Biochemist: The target is a ribbon-helix-helix domain-containing protein from Alphaproteobacteria: MARVIGSDRIRKNVTIGNRRTSVSLEAQVWNGLSDICQREDIGIDALCTSVAERRKESSMASALRVFLLTYFQLVVENIEDSLSAAPHGGMAEDRQAPIPGYLETALQRFASEQERYATADDGSFEAHPAH

The starting design is a 72-residue minibinder: SVEPISDAEFLRRARHFRRRLDRTQERFLADGDDEEALREMVRVIDELYDLFLMAPDPEVAAMFAAFRRHRQ

Predicted structure:
Amino acid sequence: MARVIGSDRIRKNVTIGNRRTSVSLEAQVWNGLSDICQREDIGIDALCTSVAERRKESSMASALRVFLLTYFQLVVENIEDSLSAAPHGGMAEDRQAPIPGYLETALQRFASEQERYATADDGSFEAHPAH
Amino acid sequence: SVEPISDAEFLRRARHFRRRLDRTQERFLADGDDEEALREMVRVIDELYDLFLMAPDPEVAAMFAAFRRHRQ
Repeated sequence: MARVIGSDRIRKNVTIGNRRTSVSLEAQVWNGLSDICQREDIGIDALCTSVAERRKESSMASALRVFLLTYFQLVVENIEDSLSAAPHGGMAEDRQAPIPGYLETALQRFASEQERYATADDGSFEAHPAH
Repeated sequence: SVEPISDAEFLRRARHFRRRLDRTQERFLADGDDEEALREMVRVIDELYDLFLMAPDPEVAAMFAAFRRHRQ
């Protein structure tokens, strides 16, 4: 009975490229991915395909979870930067939407993290600064 | 419908959340089947949505309020 912690996970079918794939994710992860789709004006199949094209050895579910975290890291970072750098907003050329337009940057960062962790199996001290 | 907080207080909270996001992502990248990290991820995301509802920028707060509607 040690594994009764149960599956909060919901299985959904998504199309990745031209293949139908079953992915099981937590309801909160599905909701976060859906919110990204709504904000970025992209379908879930297209988002999953973009993530799949950039993943390395991780499962599709693991890749989507990491991508969701990467997206929210980017959102938080941009809000932090906005509040620190331009409190009046006068020097930002009408850039006031910290949310729209993150998808391309998030996919690039996700790809970089996937590559970094794939190579870290050889050199562990490159994972992150020690402090 | 949520009362906003100051820029300085929001920035302080956002930095703490970013540290939590980074740690959670690190654990999950190291072990994609880490169930404890998965539970923490879900919790951090929920709390982050709550933080953004308190954002000083009302456009940010309104956007995240619309997302919270489908959670009920």

Where do they meet?

Structural biologist: The binder lies across a mostly helical site. Target Leu69, Phe72, Val76, Ile79 and Leu83 form a hydrophobic strip, bordered by charged Asp35, Arg65 and Glu80. All the structures and binding effects we discuss are computed, not measured.

Biochemist: Binder Leu11, in helix 1, rests against target Glu80. Would Leu11→Asn strengthen the grip?

Structural biologist: No, the predicted grip weakens. Asn11 touches target Leu83 instead, and binder Arg18 loses its packing against Glu80. A short polar side chain probably covers this patch less well.

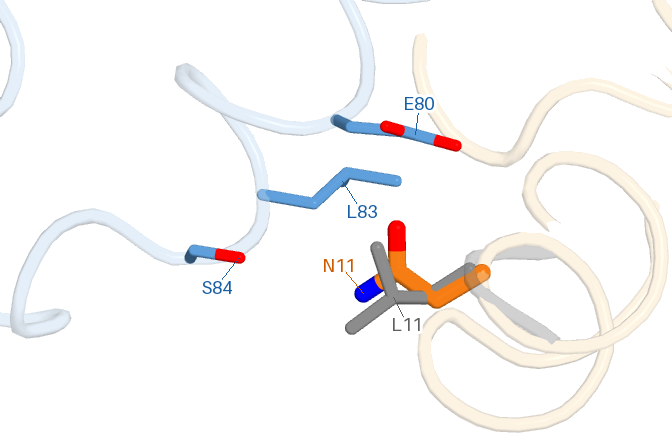
Leu11→Asn, with the old side chain gray, the new one orange, and target Glu80, Leu83 and Ser84 blue. Throughout, dashed lines are the polar contacts of just the one model drawn; some don't hold up in repeat predictions, and the text doesn't count them.

Biochemist: Binder Ala14 touches target Glu80, while Leu48, in binder helix 2, meets target Phe72 and Val76. What do Ala14→His and Leu48→Trp do together?

Structural biologist: They loosen the modelled interaction. His14 hydrogen-bonds to target Val76's backbone and Trp48 adds target Val75, but binder Tyr49 and Phe52 lose contacts with the strip. The added bulk may displace them, though neither mutation is tested alone.

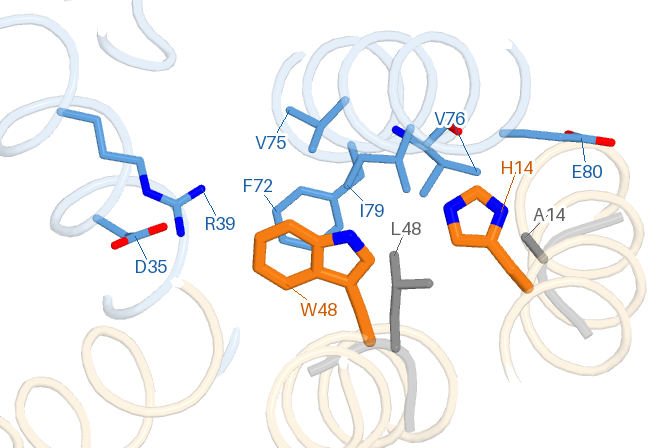
Ala14→His and Leu48→Trp, with target Phe72, Val75, Val76 and Glu80.

Biochemist: In helix 1, binder Gln25 touches target Leu69 and hydrogen-bonds to Thr70 and Gln73; binder Phe28 meets target Arg65. Does Gln25→His with Phe28→Trp weaken binding?

Structural biologist: Yes, it is predicted to. His25 keeps those hydrogen bonds and Trp28 adds target Val66, so the contacts don't explain the loss.

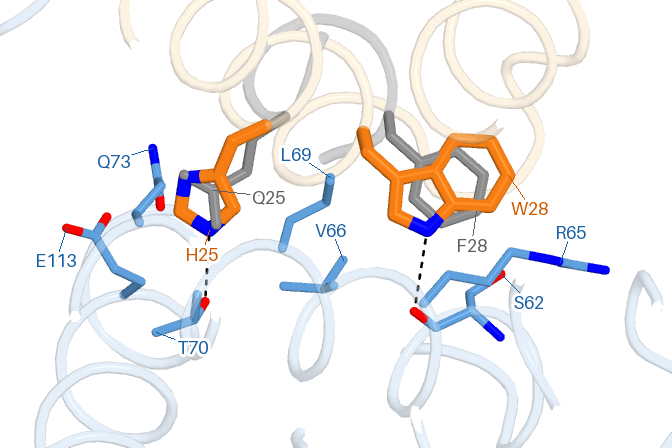
Gln25→His and Phe28→Trp, with target Arg65, Val66, Thr70 and Gln73.

Biochemist: Binder Glu26 only grazes target Tyr117. Is Glu26→Ile harmful or helpful?

Structural biologist: Neither; it is computed as roughly neutral. Isoleucine also just brushes the ring, probably too lightly to matter. The start remains the running best.

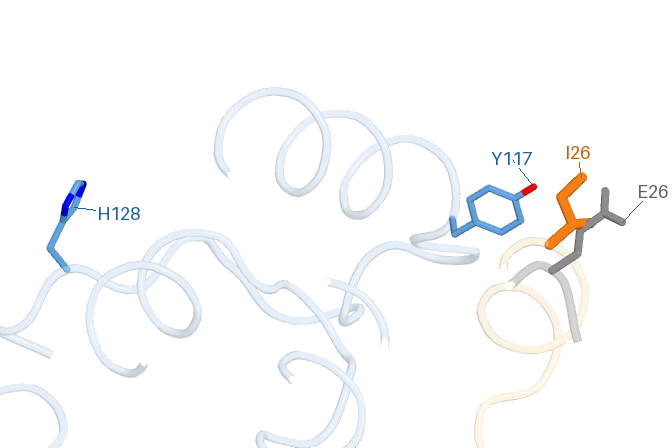
Glu26→Ile, with target Tyr117 and His128.

Biochemist: Back to binder Gln25 and its hydrogen bonds to target Thr70 and Gln73. Would Gln25→Ile strengthen the grip?

Structural biologist: Yes, predicted binding strengthens, and this mutant becomes the running best. Ile25 gives up those bonds but keeps target Leu69, which binder Leu21 now also touches. Hydrophobic packing may be worth more here than hydrogen bonds that merely replace those to water.

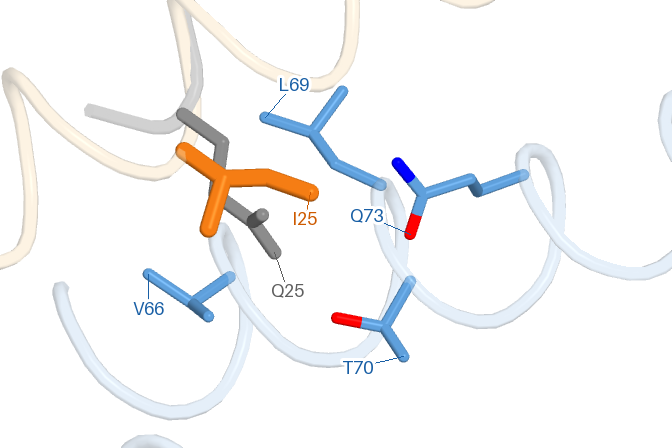
Gln25→Ile, with target Leu69, Thr70 and Gln73.

Biochemist: Binder Leu48 sits against target Phe72 and Val76. Say what Leu48→Arg does to the interaction.

Structural biologist: It loosens it in the prediction. Arg48 keeps only Phe72, and binder Tyr49 loses that ring. Burying a charge against the hydrophobic strip is probably costly.

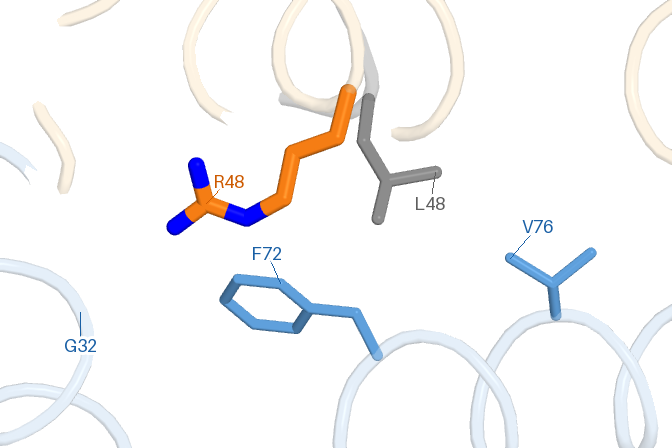
Leu48→Arg, with target Phe72 and Val76.

Biochemist: Binder Leu29, late in helix 1, contacts target Val66, Glu113 and Tyr117. Does Leu29→Ile weaken binding?

Structural biologist: No, modelled binding looks unaffected. Ile29 retains only Tyr117, suggesting the other contacts contribute little.

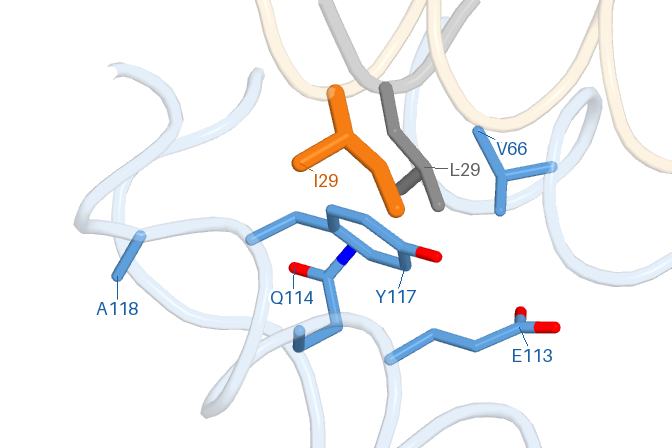
Leu29→Ile, with target Val66, Glu113 and Tyr117.

Biochemist: Next door, binder Ala30 hardly reaches target Tyr117. Does Ala30→Leu harm or help the complex?

Structural biologist: Neither, by prediction. Leucine does settle against Tyr117, but binder Phe67 loses target Phe72, perhaps offsetting the gain.

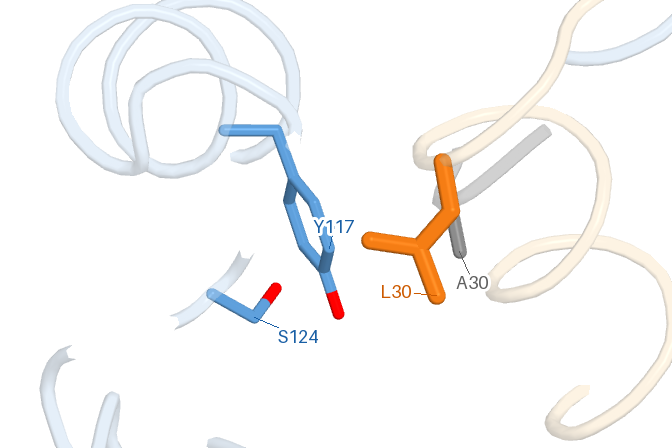
Ala30→Leu, with target Tyr117 and Ser124.

Biochemist: That Phe67, in the binder's terminal loop, touches target Asp35 and Phe72. Would Phe67→Asn strengthen the grip?

Structural biologist: No, expected binding stays roughly where it was. Asn67 keeps Asp35, and binder Phe64 picks up Phe72, possibly compensating for the missing ring.

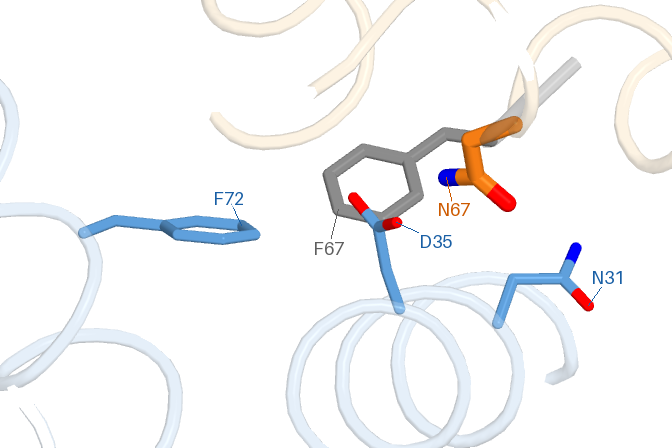
Phe67→Asn, with target Asn31, Asp35 and Phe72.

Biochemist: In helix 1, binder Phe10 covers target Ile79 and Leu83, and binder Phe28 meets target Arg65, Val66 and Leu69. Say what Phe10→Met plus Phe28→Leu does.

Structural biologist: The pair tightens the predicted interaction and joins Ile25 in the running best. Met10 keeps both partners, Leu28 only skims the target, and binder Ala14 gains target Ile79. Smaller side chains may let the helix seat better, but neither mutation can take the credit alone.

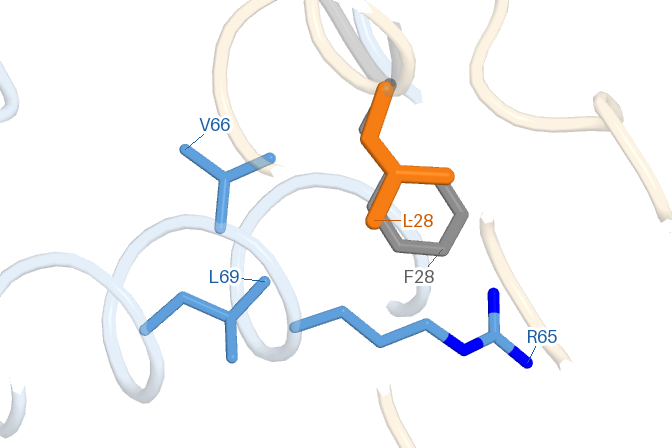
Phe28→Leu, with target Arg65, Val66 and Leu69.

Biochemist: Binder Val42, in helix 2, touches target Glu26 and Gln28. Does Val42→Lys weaken binding?

Structural biologist: No, computed binding holds. Lysine keeps both and adds a salt bridge to target Asp8, whose benefit may be cancelled by the cost of shedding water.

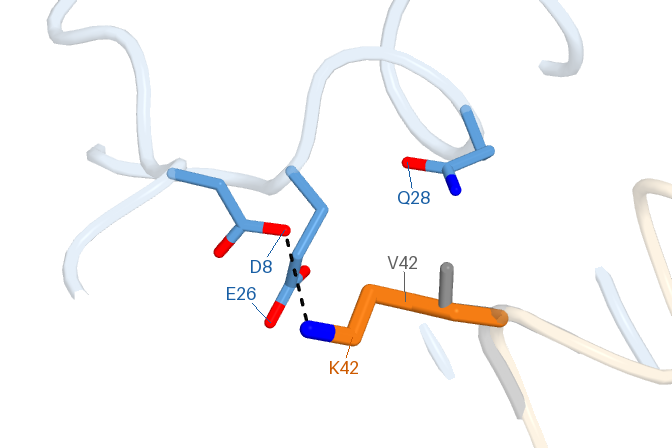
Val42→Lys, with target Asp8, Glu26 and Gln28.

Biochemist: Binder Leu21, in helix 1, nestles among target Leu69, Phe72 and Gln73. Is Leu21→Phe harmful or helpful?

Structural biologist: Roughly neutral in the model. The ring reaches the same partners, so leucine apparently fills the space well enough.

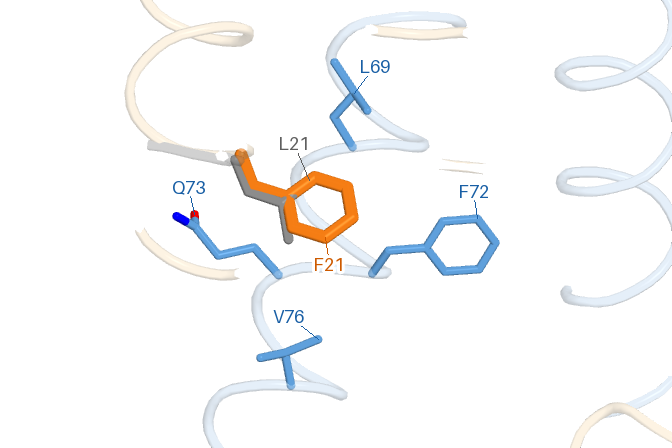
Leu21→Phe, with target Leu69, Phe72 and Gln73.

Biochemist: In the loop, binder Phe67 now contacts target Asp35, Arg39, Tyr71 and Phe72, while binder Arg69 brushes target Gln38. Would Phe67→Arg with Arg69→His strengthen the grip?

Structural biologist: No, predicted binding stays about level. Arg67 only grazes target Asn31 and Asp35, and His69 has no stable partner. A new salt bridge from binder Glu59 to target Arg39 may offset the losses.

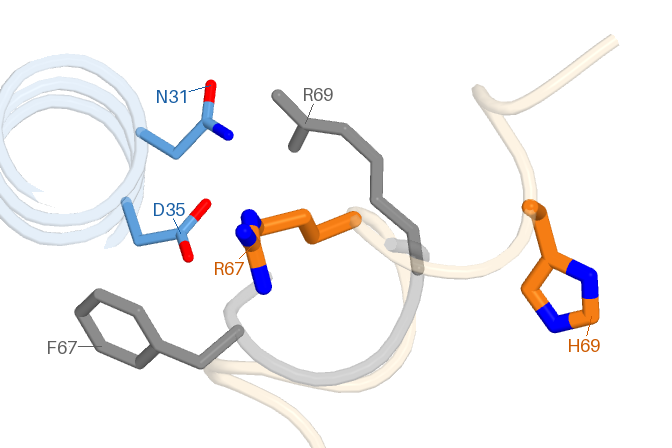
Phe67→Arg and Arg69→His, with the old binder laid onto the new pose beside target Asn31 and Asp35.

Biochemist: Binder Phe64, in helix 3, leans on target Val75 and Ile79. What does Phe64→Val do to the interaction?

Structural biologist: It tightens the modelled interaction, so Val64 enters the running best. Valine scarcely reaches either residue, while binder Tyr49 gains packing against target Asp35. Removing the ring perhaps lets neighbouring side chains fit better.

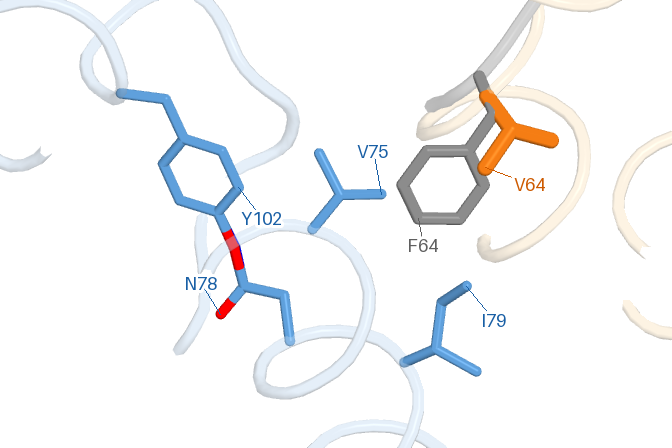
Phe64→Val, with target Val75, Asn78 and Ile79.

Biochemist: Binder Ala14 now lightly touches target Val76, Ile79 and Glu80. Does Ala14→Lys weaken binding?

Structural biologist: Yes, according to the prediction. Lysine lies against target Ile79 and Leu83 without forming a salt bridge to Glu80, and binder Met10, Leu11 and Arg15 each lose packing. Crowding is plausible, and would also fit the histidine mutant.

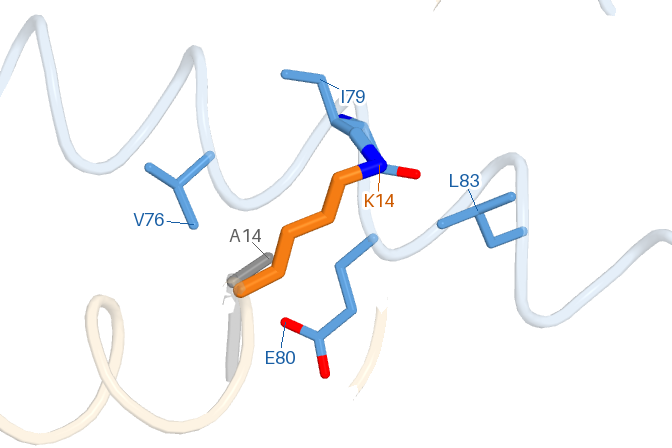
Ala14→Lys, with target Ile79, Glu80 and Leu83.

Biochemist: In helix 2, binder Met41 spans target Glu26, Val29, Arg65 and Leu69, and binder Asp46 skims target Gln28. Is Met41→Val with Asp46→Tyr harmful or helpful?

Structural biologist: Harmful, as computed. Val41 keeps only Leu69, and Tyr46 stays marginal. Losing methionine's reach is a likely cause, although the pairing leaves that unproven.

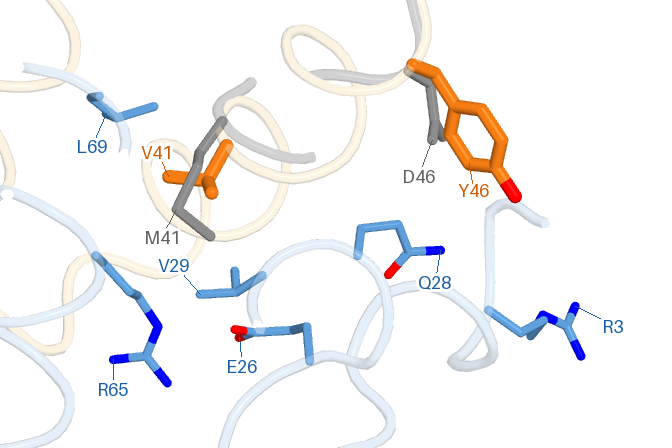
Met41→Val and Asp46→Tyr, with target Glu26, Gln28, Val29, Arg65 and Leu69.

Biochemist: Binder Leu38, in the same helix, rests on target Arg65. Would Leu38→Gly strengthen the grip?

Structural biologist: No, expected binding hardly moves. That contact fades, but the backbone of binder Gly32 gains a hydrogen bond to Arg65, which may compensate.

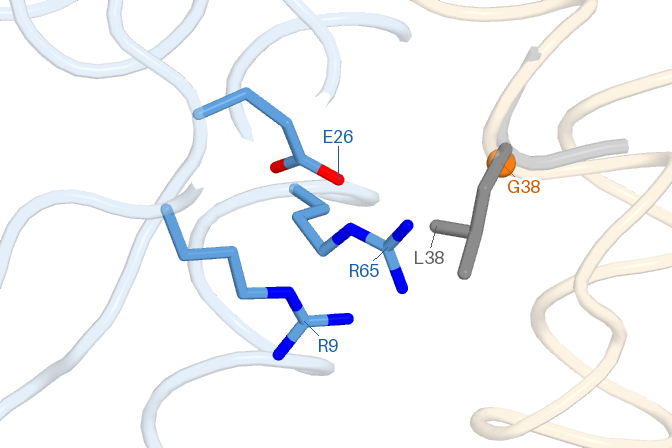
Leu38→Gly, with target Arg9, Glu26 and Arg65.

Biochemist: Binder Val42 now touches target Ile5, Glu26 and Gln28. Say what Val42→Tyr does.

Structural biologist: Nothing notable; the predicted interaction holds. Tyr42 hydrogen-bonds to Glu26 and makes a backbone hydrogen bond with Gln28, but loses Ile5, while binder Met41 loses Glu26. It looks like an even trade.

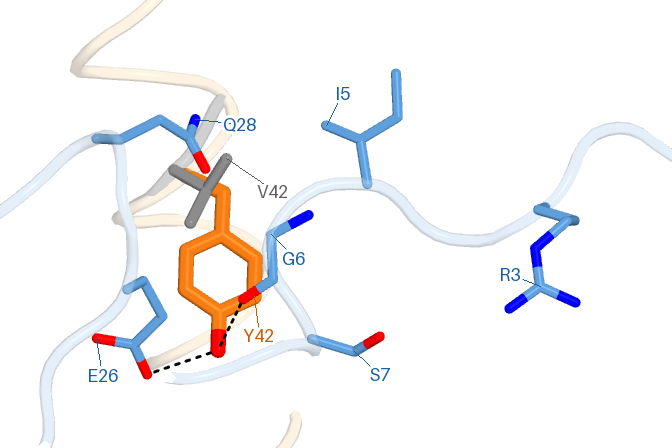
Val42→Tyr, with target Ile5, Gly6, Glu26 and Gln28.

Biochemist: From the same valine and its partners, does Val42→Leu weaken binding?

Structural biologist: No, modelled binding looks unchanged. Leucine keeps target Glu26 and Gln28, and binder Asp46 gains a hydrogen bond to the latter. This position seems to accept quite different side chains.

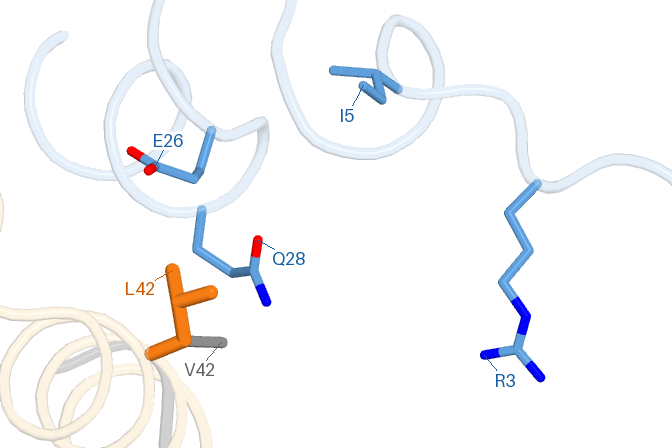
Val42→Leu, with target Ile5, Glu26 and Gln28.

Biochemist: Which design is best overall?

Structural biologist: The one carrying Phe10→Met, Gln25→Ile, Phe28→Leu and Phe64→Val, predicted to bind far better than the start: SVEPISDAEMLRRARHFRRRLDRTIERLLADGDDEEALREMVRVIDELYDLFLMAPDPEVAAMVAAFRRHRQ

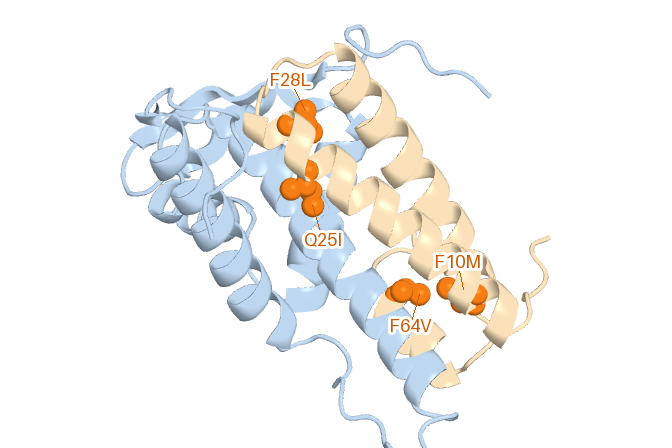
The final complex, with the target pale blue, the binder pale orange and side chains that differ from the start as orange spheres.

Biochemist: So what does this target want from a binder?

Structural biologist: The predictions favor moderately sized hydrophobic side chains along its strip: binder Met10 and Leu11 at target Leu83, binder Leu21, Ile25 and the long Met41 around target Leu69, and binder Leu48 on target Phe72. Polar links flank them, from binder Arg15 and Arg18 to target Glu80 and from binder Tyr49 to target Asp35, though no mutation tests these directly.

They also favor a small residue at binder position 14, valine over phenylalanine at 64, and methionine and leucine as a pair over rings at 10 and 28. Positions 26, 29, 30, 38, 42 and 67 tolerate the changes tried without predicted gain. The things to avoid appear to be a short polar residue at 11, charge at 48, and bulk that adds its own contacts at its neighbours' expense.